The target was a GatB/Yqey domain protein from Strongyloidea.

Target sequence: MENPPLSRFVELCADRVKNTGTKEFVAWMKELKMMMQRSKAVYPPEDPEFAKQFMKIVEFYVNGRITKLRALETMRGFLSKLQDAEQFLDENNFWRITDEAAIDKMVEEVLAKNEKLLEKALAGHAKSLTRLRNLVVDTSMKRIDIQQAETAVMARLTKMKDVSR

Starting minibinder sequence: SASEAFAAFIAFFEGFGSSDDRELVEEMEAALKRLANKVLQRFFGDDDDDPSEEEEEEIEEFIELFAQFLEELRELLQEAAEEAQQ

Predicted starting complex, target first:
Amino acid sequence: MENPPLSRFVELCADRVKNTGTKEFVAWMKELKMMMQRSKAVYPPEDPEFAKQFMKIVEFYVNGRITKLRALETMRGFLSKLQDAEQFLDENNFWRITDEAAIDKMVEEVLAKNEKLLEKALAGHAKSLTRLRNLVVDTSMKRIDIQQAETAVMARLTKMKDVSR
Amino acid sequence: SASEAFAAFIAFFEGFGSSDDRELVEEMEAALKRLANKVLQRFFGDDDDDPSEEEEEEIEEFIELFAQFLEELRELLQEAAEEAQQ
Repeated sequence: MENPPLSRFVELCADRVKNTGTKEFVAWMKELKMMMQRSKAVYPPEDPEFAKQFMKIVEFYVNGRITKLRALETMRGFLSKLQDAEQFLDENNFWRITDEAAIDKMVEEVLAKNEKLLEKALAGHAKSLTRLRNLVVDTSMKRIDIQQAETAVMARLTKMKDVSR
Repeated sequence: SASEAFAAFIAFFEGFGSSDDRELVEEMEAALKRLANKVLQRFFGDDDDDPSEEEEEEIEEFIELFAQFLEELRELLQEAAEEAQQ
């Protein structure tokens, strides 16, 4: 007797859907579909343990404990090597950084190490701003939200333009 | 079609909660899961177009209903097992 694969996957996730909300669950099922199709993996996954860890990642994201980029990268890694999500995030210190002072400090350090890119961004070069933002996110190991990183970089650049006139 | 499957799911689910027959419950379970898969395939199947806002609301409502069905199924199977032991 054949098991319907999508209904089975939703069945495996069902107890946790109340913790993520249905809208986010649907959105993340779509993210998982695209991720698995790009990897040429069969969607949906059949392993009940994968469904469990998938839902834990989504819950951590919905509760603001990890960034979207961290959730995506973690999920992608679990396609190759499934792990306990909480233990993995703990062992690697991948939990989200939300403190504005800590984010501002990271921005200052990135700008100080990238003088040519900073000079172009101060001159209004949009691609340089994007690269600086991405460097902040990458230096933080995707612990800083990409929009917060962008906002913090832009705020710092504005202050620097006023002083460097 | 996915719309017909959704309507059939609702009709079967309404009858599901009133059944005391263990064998009938198992047949309804298989049918309900097959219908649910047809609905889910519309949104998560291969080469799907992006759904409209109305379609996204529909799948969200369906997933809530399916989760409710799964919870009631668990309760019914537990009750049937307890009655068999008496």

All structures and effects on binding described here were computed, not measured.

## Step 1: N37H and E60V

With N37H and E60V, predicted affinity rose over the starting design, and this variant became the running best. On binder helix 2, Asn37 had hydrogen-bonded to the backbone of target Leu6 and Ser7; histidine kept only the Leu6 bond but packed against Leu6 as well as Pro4. On helix 3, Val60 met target Thr22, Lys23 and Val26, as glutamate had, with a nonpolar side chain that may have suited Val26 better. Either change could have been responsible.

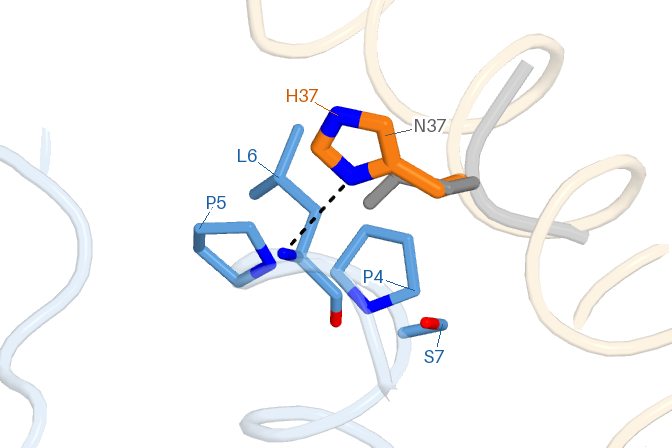
N37H, with the old side chain gray, the new one orange, and target Pro4, Pro5, Leu6 and Ser7 blue. These views use one predicted model apiece and draw its polar contacts as dashes; the text counts only contacts that most of the models share.

## Step 2: R34L and I63M

R34L with I63M scored far below the running best. Binder Arg34 had rested on target Pro4, and Ile63 on target Thr22 and Phe25. The variant could not be placed reliably on the target, so its contacts were unknown; flexible methionine may have fitted less well than branched isoleucine.

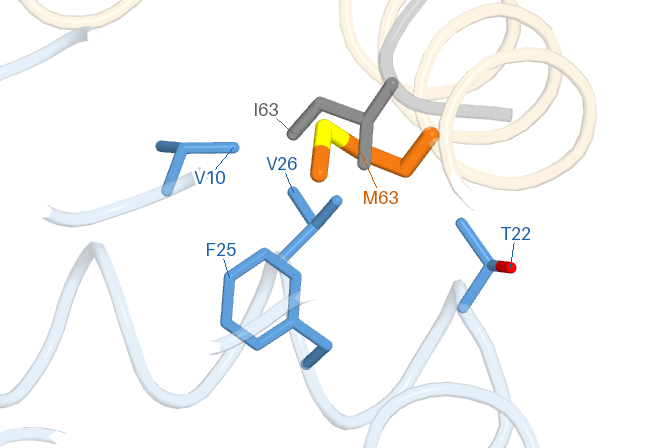
I63M beside target Val10, Thr22, Phe25 and Val26.

## Step 3: F44Q and E64Y

After F44Q and E64Y, the modelled interaction got much weaker, and no dependable arrangement emerged. Binder Phe44 had lain against target Leu6, Met29 and Lys30, and Glu64 against target Thr22. Putting a polar amide in the ring's largely nonpolar site was a plausible cause, though the tyrosine could have contributed.

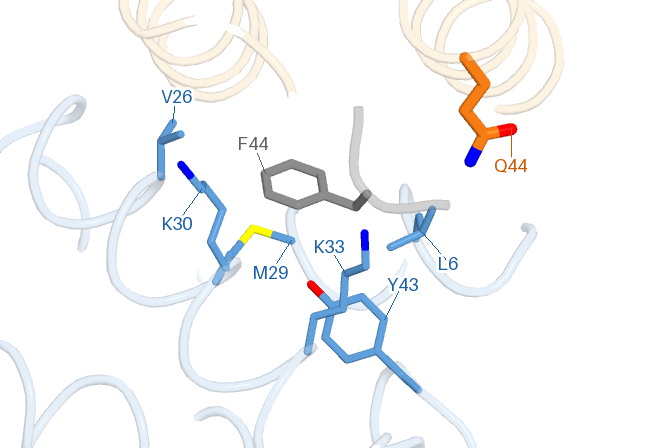
F44Q overlaid on the earlier pose, near target Leu6, Met29 and Lys30.

## Step 4: K33M and L35F

K33M and L35F improved the modelled interface, and both were carried forward. Binder Lys33 had formed a salt bridge with target Glu11. Methionine exchanged that for packing against target Ser7 and Glu11, while its backbone kept the hydrogen bond to Ser7. Binder position 35 made no lasting contact before or after, so any effect there was probably indirect.

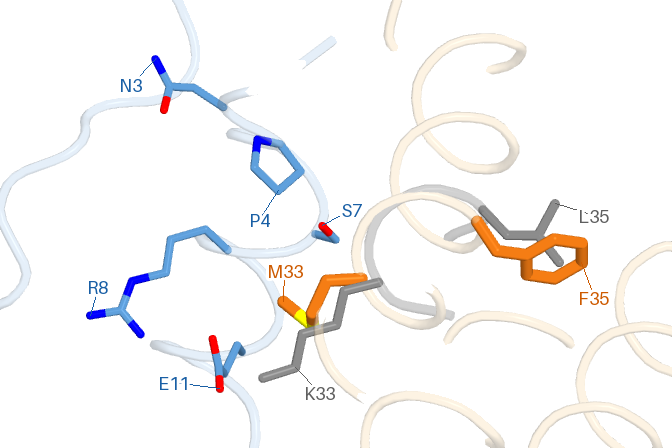
K33M and L35F with target Asn3, Ser7, Arg8 and Glu11.

## Step 5: H37D and E64D

H37D and E64D left predicted affinity about level and were not kept. Binder Asp37 gave up packing on target Pro4 and Leu6 but hydrogen-bonded to the backbones of both Leu6 and Ser7, possibly an even trade. Binder Asp64 added a hydrogen bond to target Thr22.

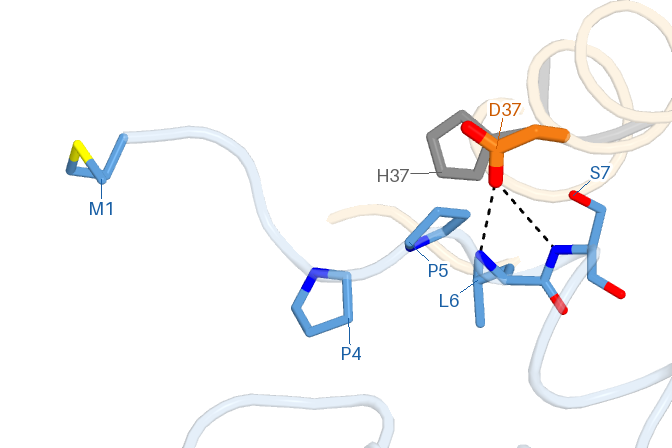
H37D beside target Pro4, Pro5, Leu6 and Ser7.

## Step 6: A36I and R74L

Together, A36I and R74L were expected to hurt badly. Binder Ala36 had only grazed target Ser7, as Arg74 had target Glu11 and Asp15. Isoleucine may have crowded the interface, or a positive charge near those acids may have been missed, but the predicted complex was too uncertain to tell.

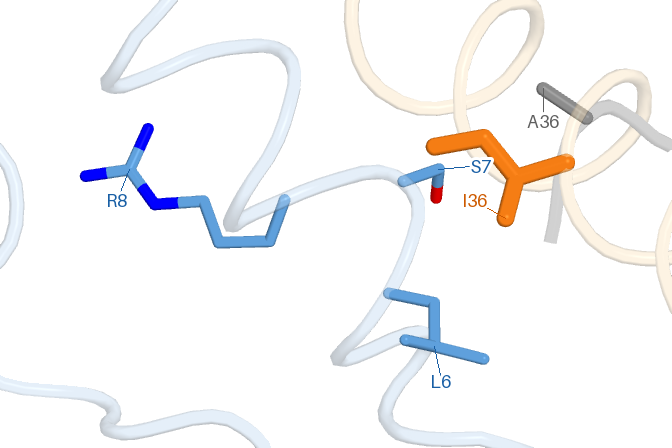
A36I superimposed on the earlier pose, with target Leu6, Ser7 and Arg8.

## Step 7: Q41W and E64T

The Q41W and E64T variant scored about even with the running best, which stayed in place. Binder Trp41 leaned on target Leu6 just as glutamine had, and Thr64 hydrogen-bonded to target Thr22. The large ring found no additional partner.

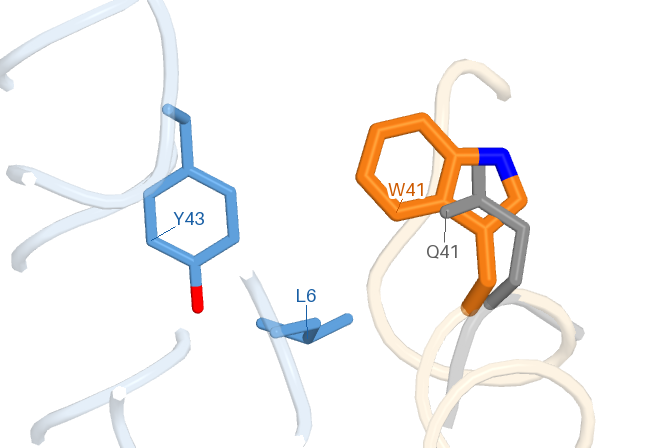
Q41W near target Leu6 and Tyr43.

## Step 8: H37M and P51E

Predicted affinity fell sharply with H37M and P51E. Binder Met37 still touched target Pro4 and Leu6, but lost the Pro5 contact and the hydrogen bond to the Leu6 backbone. Asparagine, histidine and aspartate had all made that bond, suggesting that it mattered. Binder loop position 51 merely brushed target Lys30 either way, although removing proline could have loosened the loop.

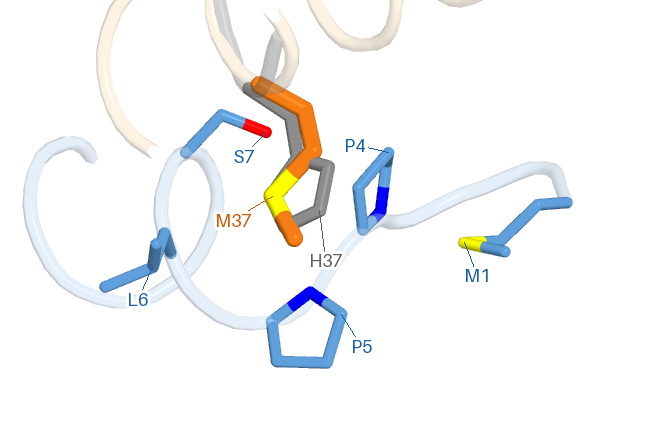
H37M beside target Pro4, Pro5, Leu6 and Ser7.

## Step 9: L40H and I59P

L40H and I59P made the modelled interface deteriorate severely, leaving the binder's placement unresolved. Binder Leu40 had sat against target Leu6, Ser7 and Val10, and Ile59 against target Val26. Histidine probably suited that greasy patch poorly, and proline, lacking a backbone NH, may have disrupted helix 3.

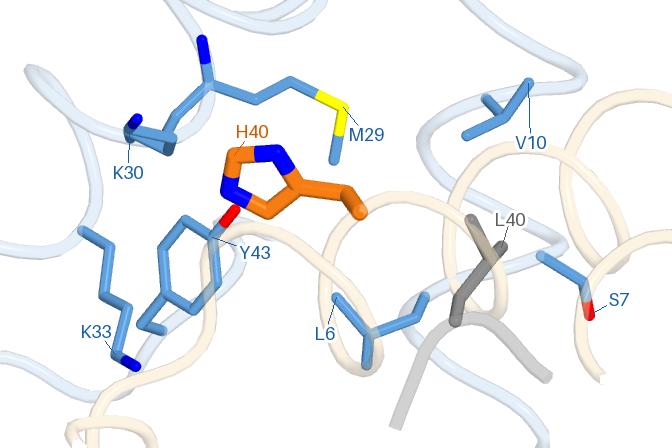
L40H overlaid on the earlier pose, among target Leu6, Ser7, Val10 and Met29.

## Step 10: L40F and F44Q

Combining L40F with F44Q greatly weakened the modelled interaction. Both original binder residues had packed on target Leu6, and no trustworthy structure showed what replaced those contacts. A second large loss involving F44Q pointed toward a need for Phe44, though the bulkier Phe40 might also have clashed.

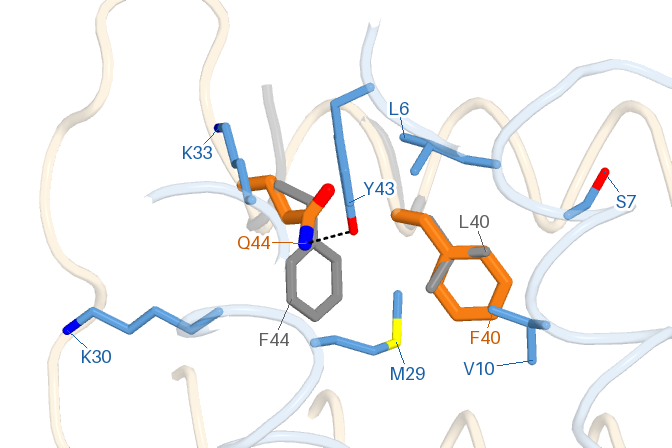
F44Q and L40F with target Leu6, Val10, Met29 and Lys30.

## Step 11: K38I and F66H

K38I plus F66H scored far below the running best, with no clear binding geometry. Binder Lys38 had lacked a stable target contact, whereas Phe66 had covered target Ser7 and Val10. The smaller, more polar ring at 66 was therefore the likelier cause.

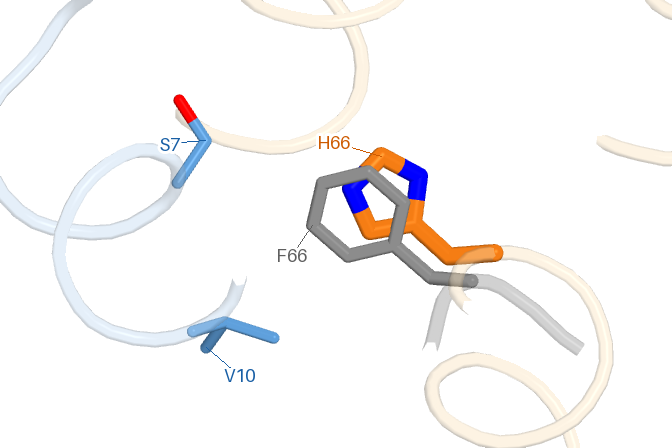
F66H next to target Ser7 and Val10.

## Step 12: E64D and R74Q

E64D and R74Q were expected neither to help nor to hurt, and were set aside. Binder Asp64 again hydrogen-bonded to target Thr22, while Gln74 skimmed target Glu11. Arginine's charge thus seemed dispensable, making its loss a poor explanation for step 6.

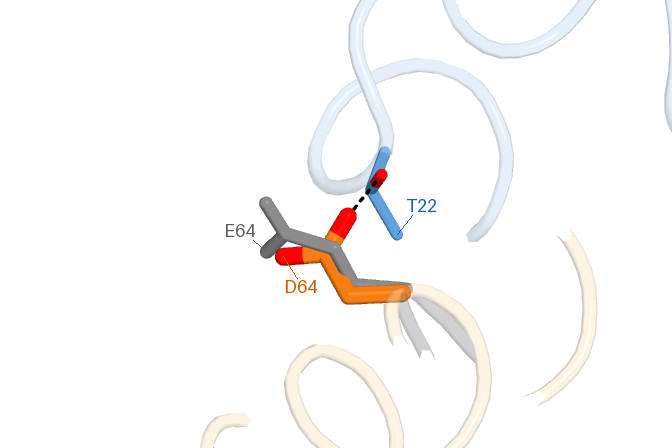
E64D beside target Thr22.

## Step 13: S18Q and A67I

The modelled interaction got stronger with S18Q and A67I, giving a new running best. On binder helix 3, Ala67 had scarcely reached target Ala14; isoleucine packed against Val10, Ala14 and Val17. Binder Leu70 lost its contact with target Ala14, and Met33 gained one with target Arg8. Binder loop residue 18 had no steady target partner in either form, so filling the hydrophobic patch was the likely, though not isolated, cause.

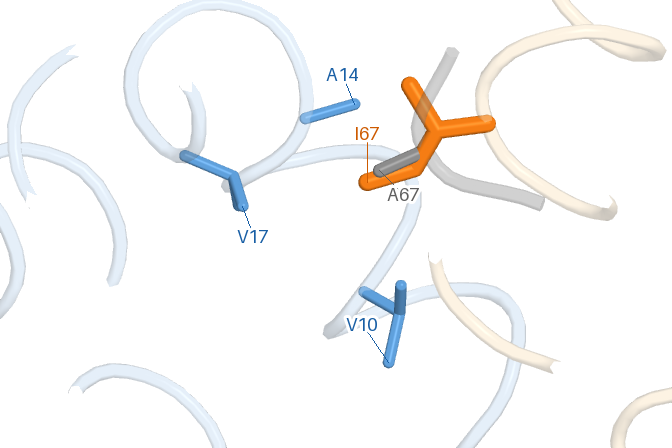
A67I with target Val10, Ala14 and Val17.

## Step 14: R34H and G45M

Predicted affinity hardly moved with R34H and G45M, and neither was retained. Binder His34 engaged target Met1, Glu2 and Pro4, and loop residue Met45 reached target Leu6 and Tyr43. However, binder Gln41 and Phe44 both lost Leu6, so new contacts may simply have replaced old ones.

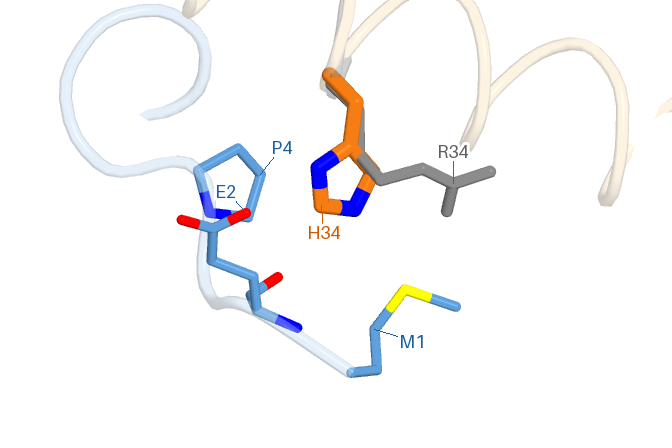
R34H near target Met1, Glu2 and Pro4.

## Step 15: G45M and P51S

G45M with P51S left the modelled interface about as good as before, so the running best stood. Binder Ser51 hydrogen-bonded to target Lys30. Binder Met45 again took over target Leu6 from Gln41 and Phe44, consistent with competition for one surface.

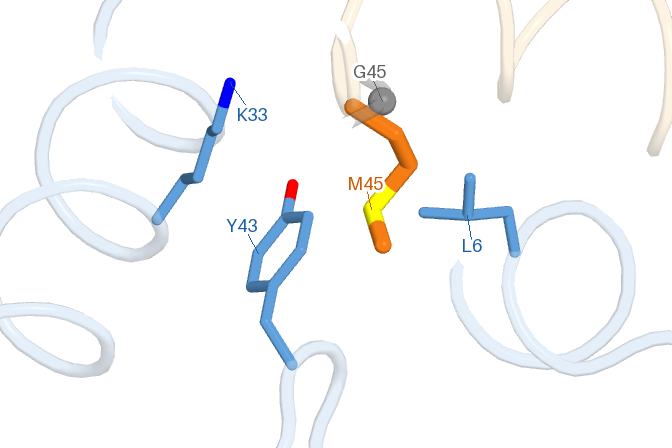
G45M among target Leu6, Lys33 and Tyr43.

## Step 16: E23A and Q41A

E23A and Q41A scored level with the running best and were not adopted. Binder position 23 had no persistent target contact, and Ala41 kept little of glutamine's packing on target Leu6. That packing apparently contributed little.

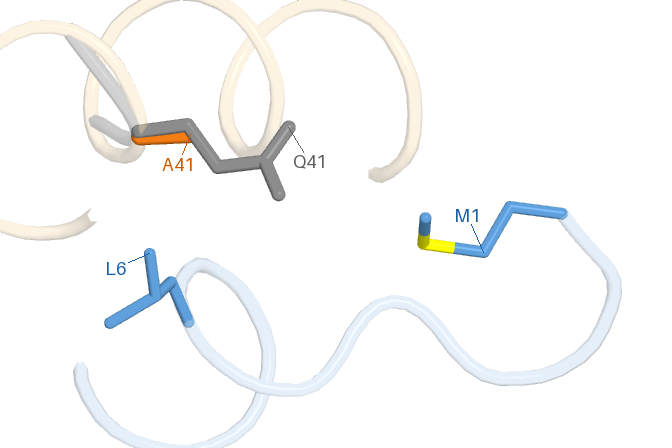
Q41A near target Met1 and Leu6.

## Step 17: Q41A and D47E

Pairing Q41A with D47E made no real difference to predicted affinity, and the running best remained. Binder Ala41 again lay at the limit of reach of target Leu6, while either acid at binder loop position 47 only brushed target Lys33.

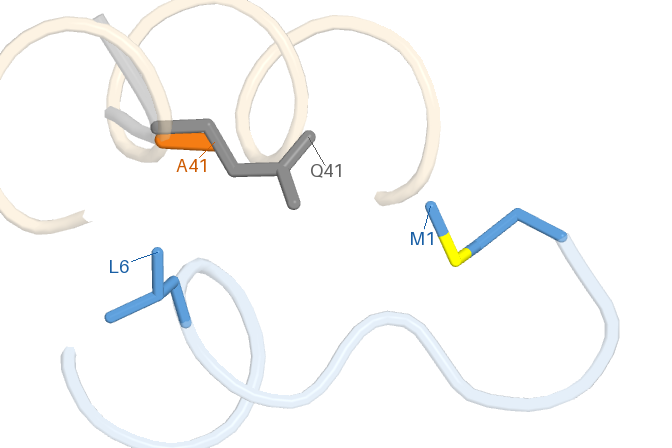
Q41A shown with target Met1 and Leu6.

## Step 18: F16S and R34H

The modelled interaction held steady under F16S and R34H, which were not kept. Position 16, on binder helix 1, had no stable target contact. This time binder His34, like arginine, only grazed target Glu2 and Pro4, casting doubt on its closer contacts in step 14.

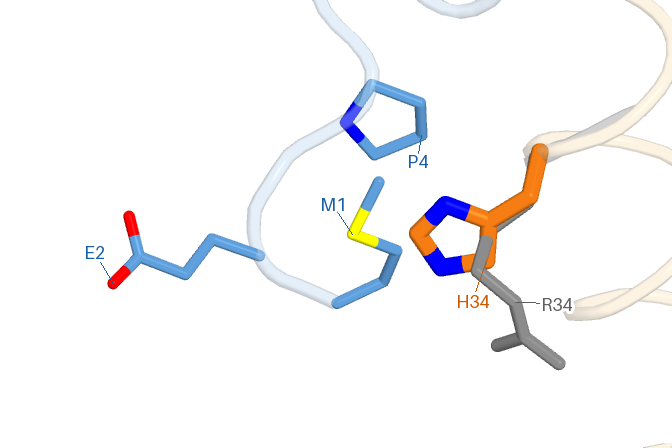
R34H beside target Met1, Glu2 and Pro4.

## What the predictions favored

The best design carried K33M, L35F, N37H, E60V, S18Q and A67I. It scored far above the start, with a confidently predicted interface.

Final sequence: SASEAFAAFIAFFEGFGQSDDRELVEEMEAALMRFAHKVLQRFFGDDDDDPSEEEEEEIVEFIELFIQFLEELRELLQEAAEEAQQ

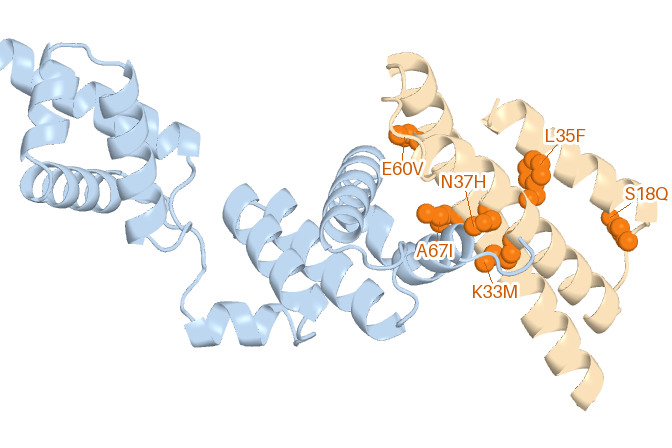
The final complex, with the target pale blue, the binder pale orange, and side chains differing from the start as orange spheres.

The predictions favored a largely hydrophobic face on binder helices 2 and 3. Binder Leu40, Phe44 and Phe66 covered the target around Leu6, Val10 and Met29, while binder Ile59, Val60 and Ile63 covered target Thr22, Phe25 and Val26. Gains accompanied nonpolar side chains at binder positions 33, 60 and 67, and position 37 appeared to need a polar group bonding to the target's Leu6 backbone. Binder position 41 tolerated large or small residues, and 64 accepted short polar ones.

Because changes came in pairs, the cautions remained inferences. The predictions favored avoiding polar replacements at binder positions 40, 44 and 66, extra bulk at 36 and 40, methionine at 37 or 63, and proline within helix 3.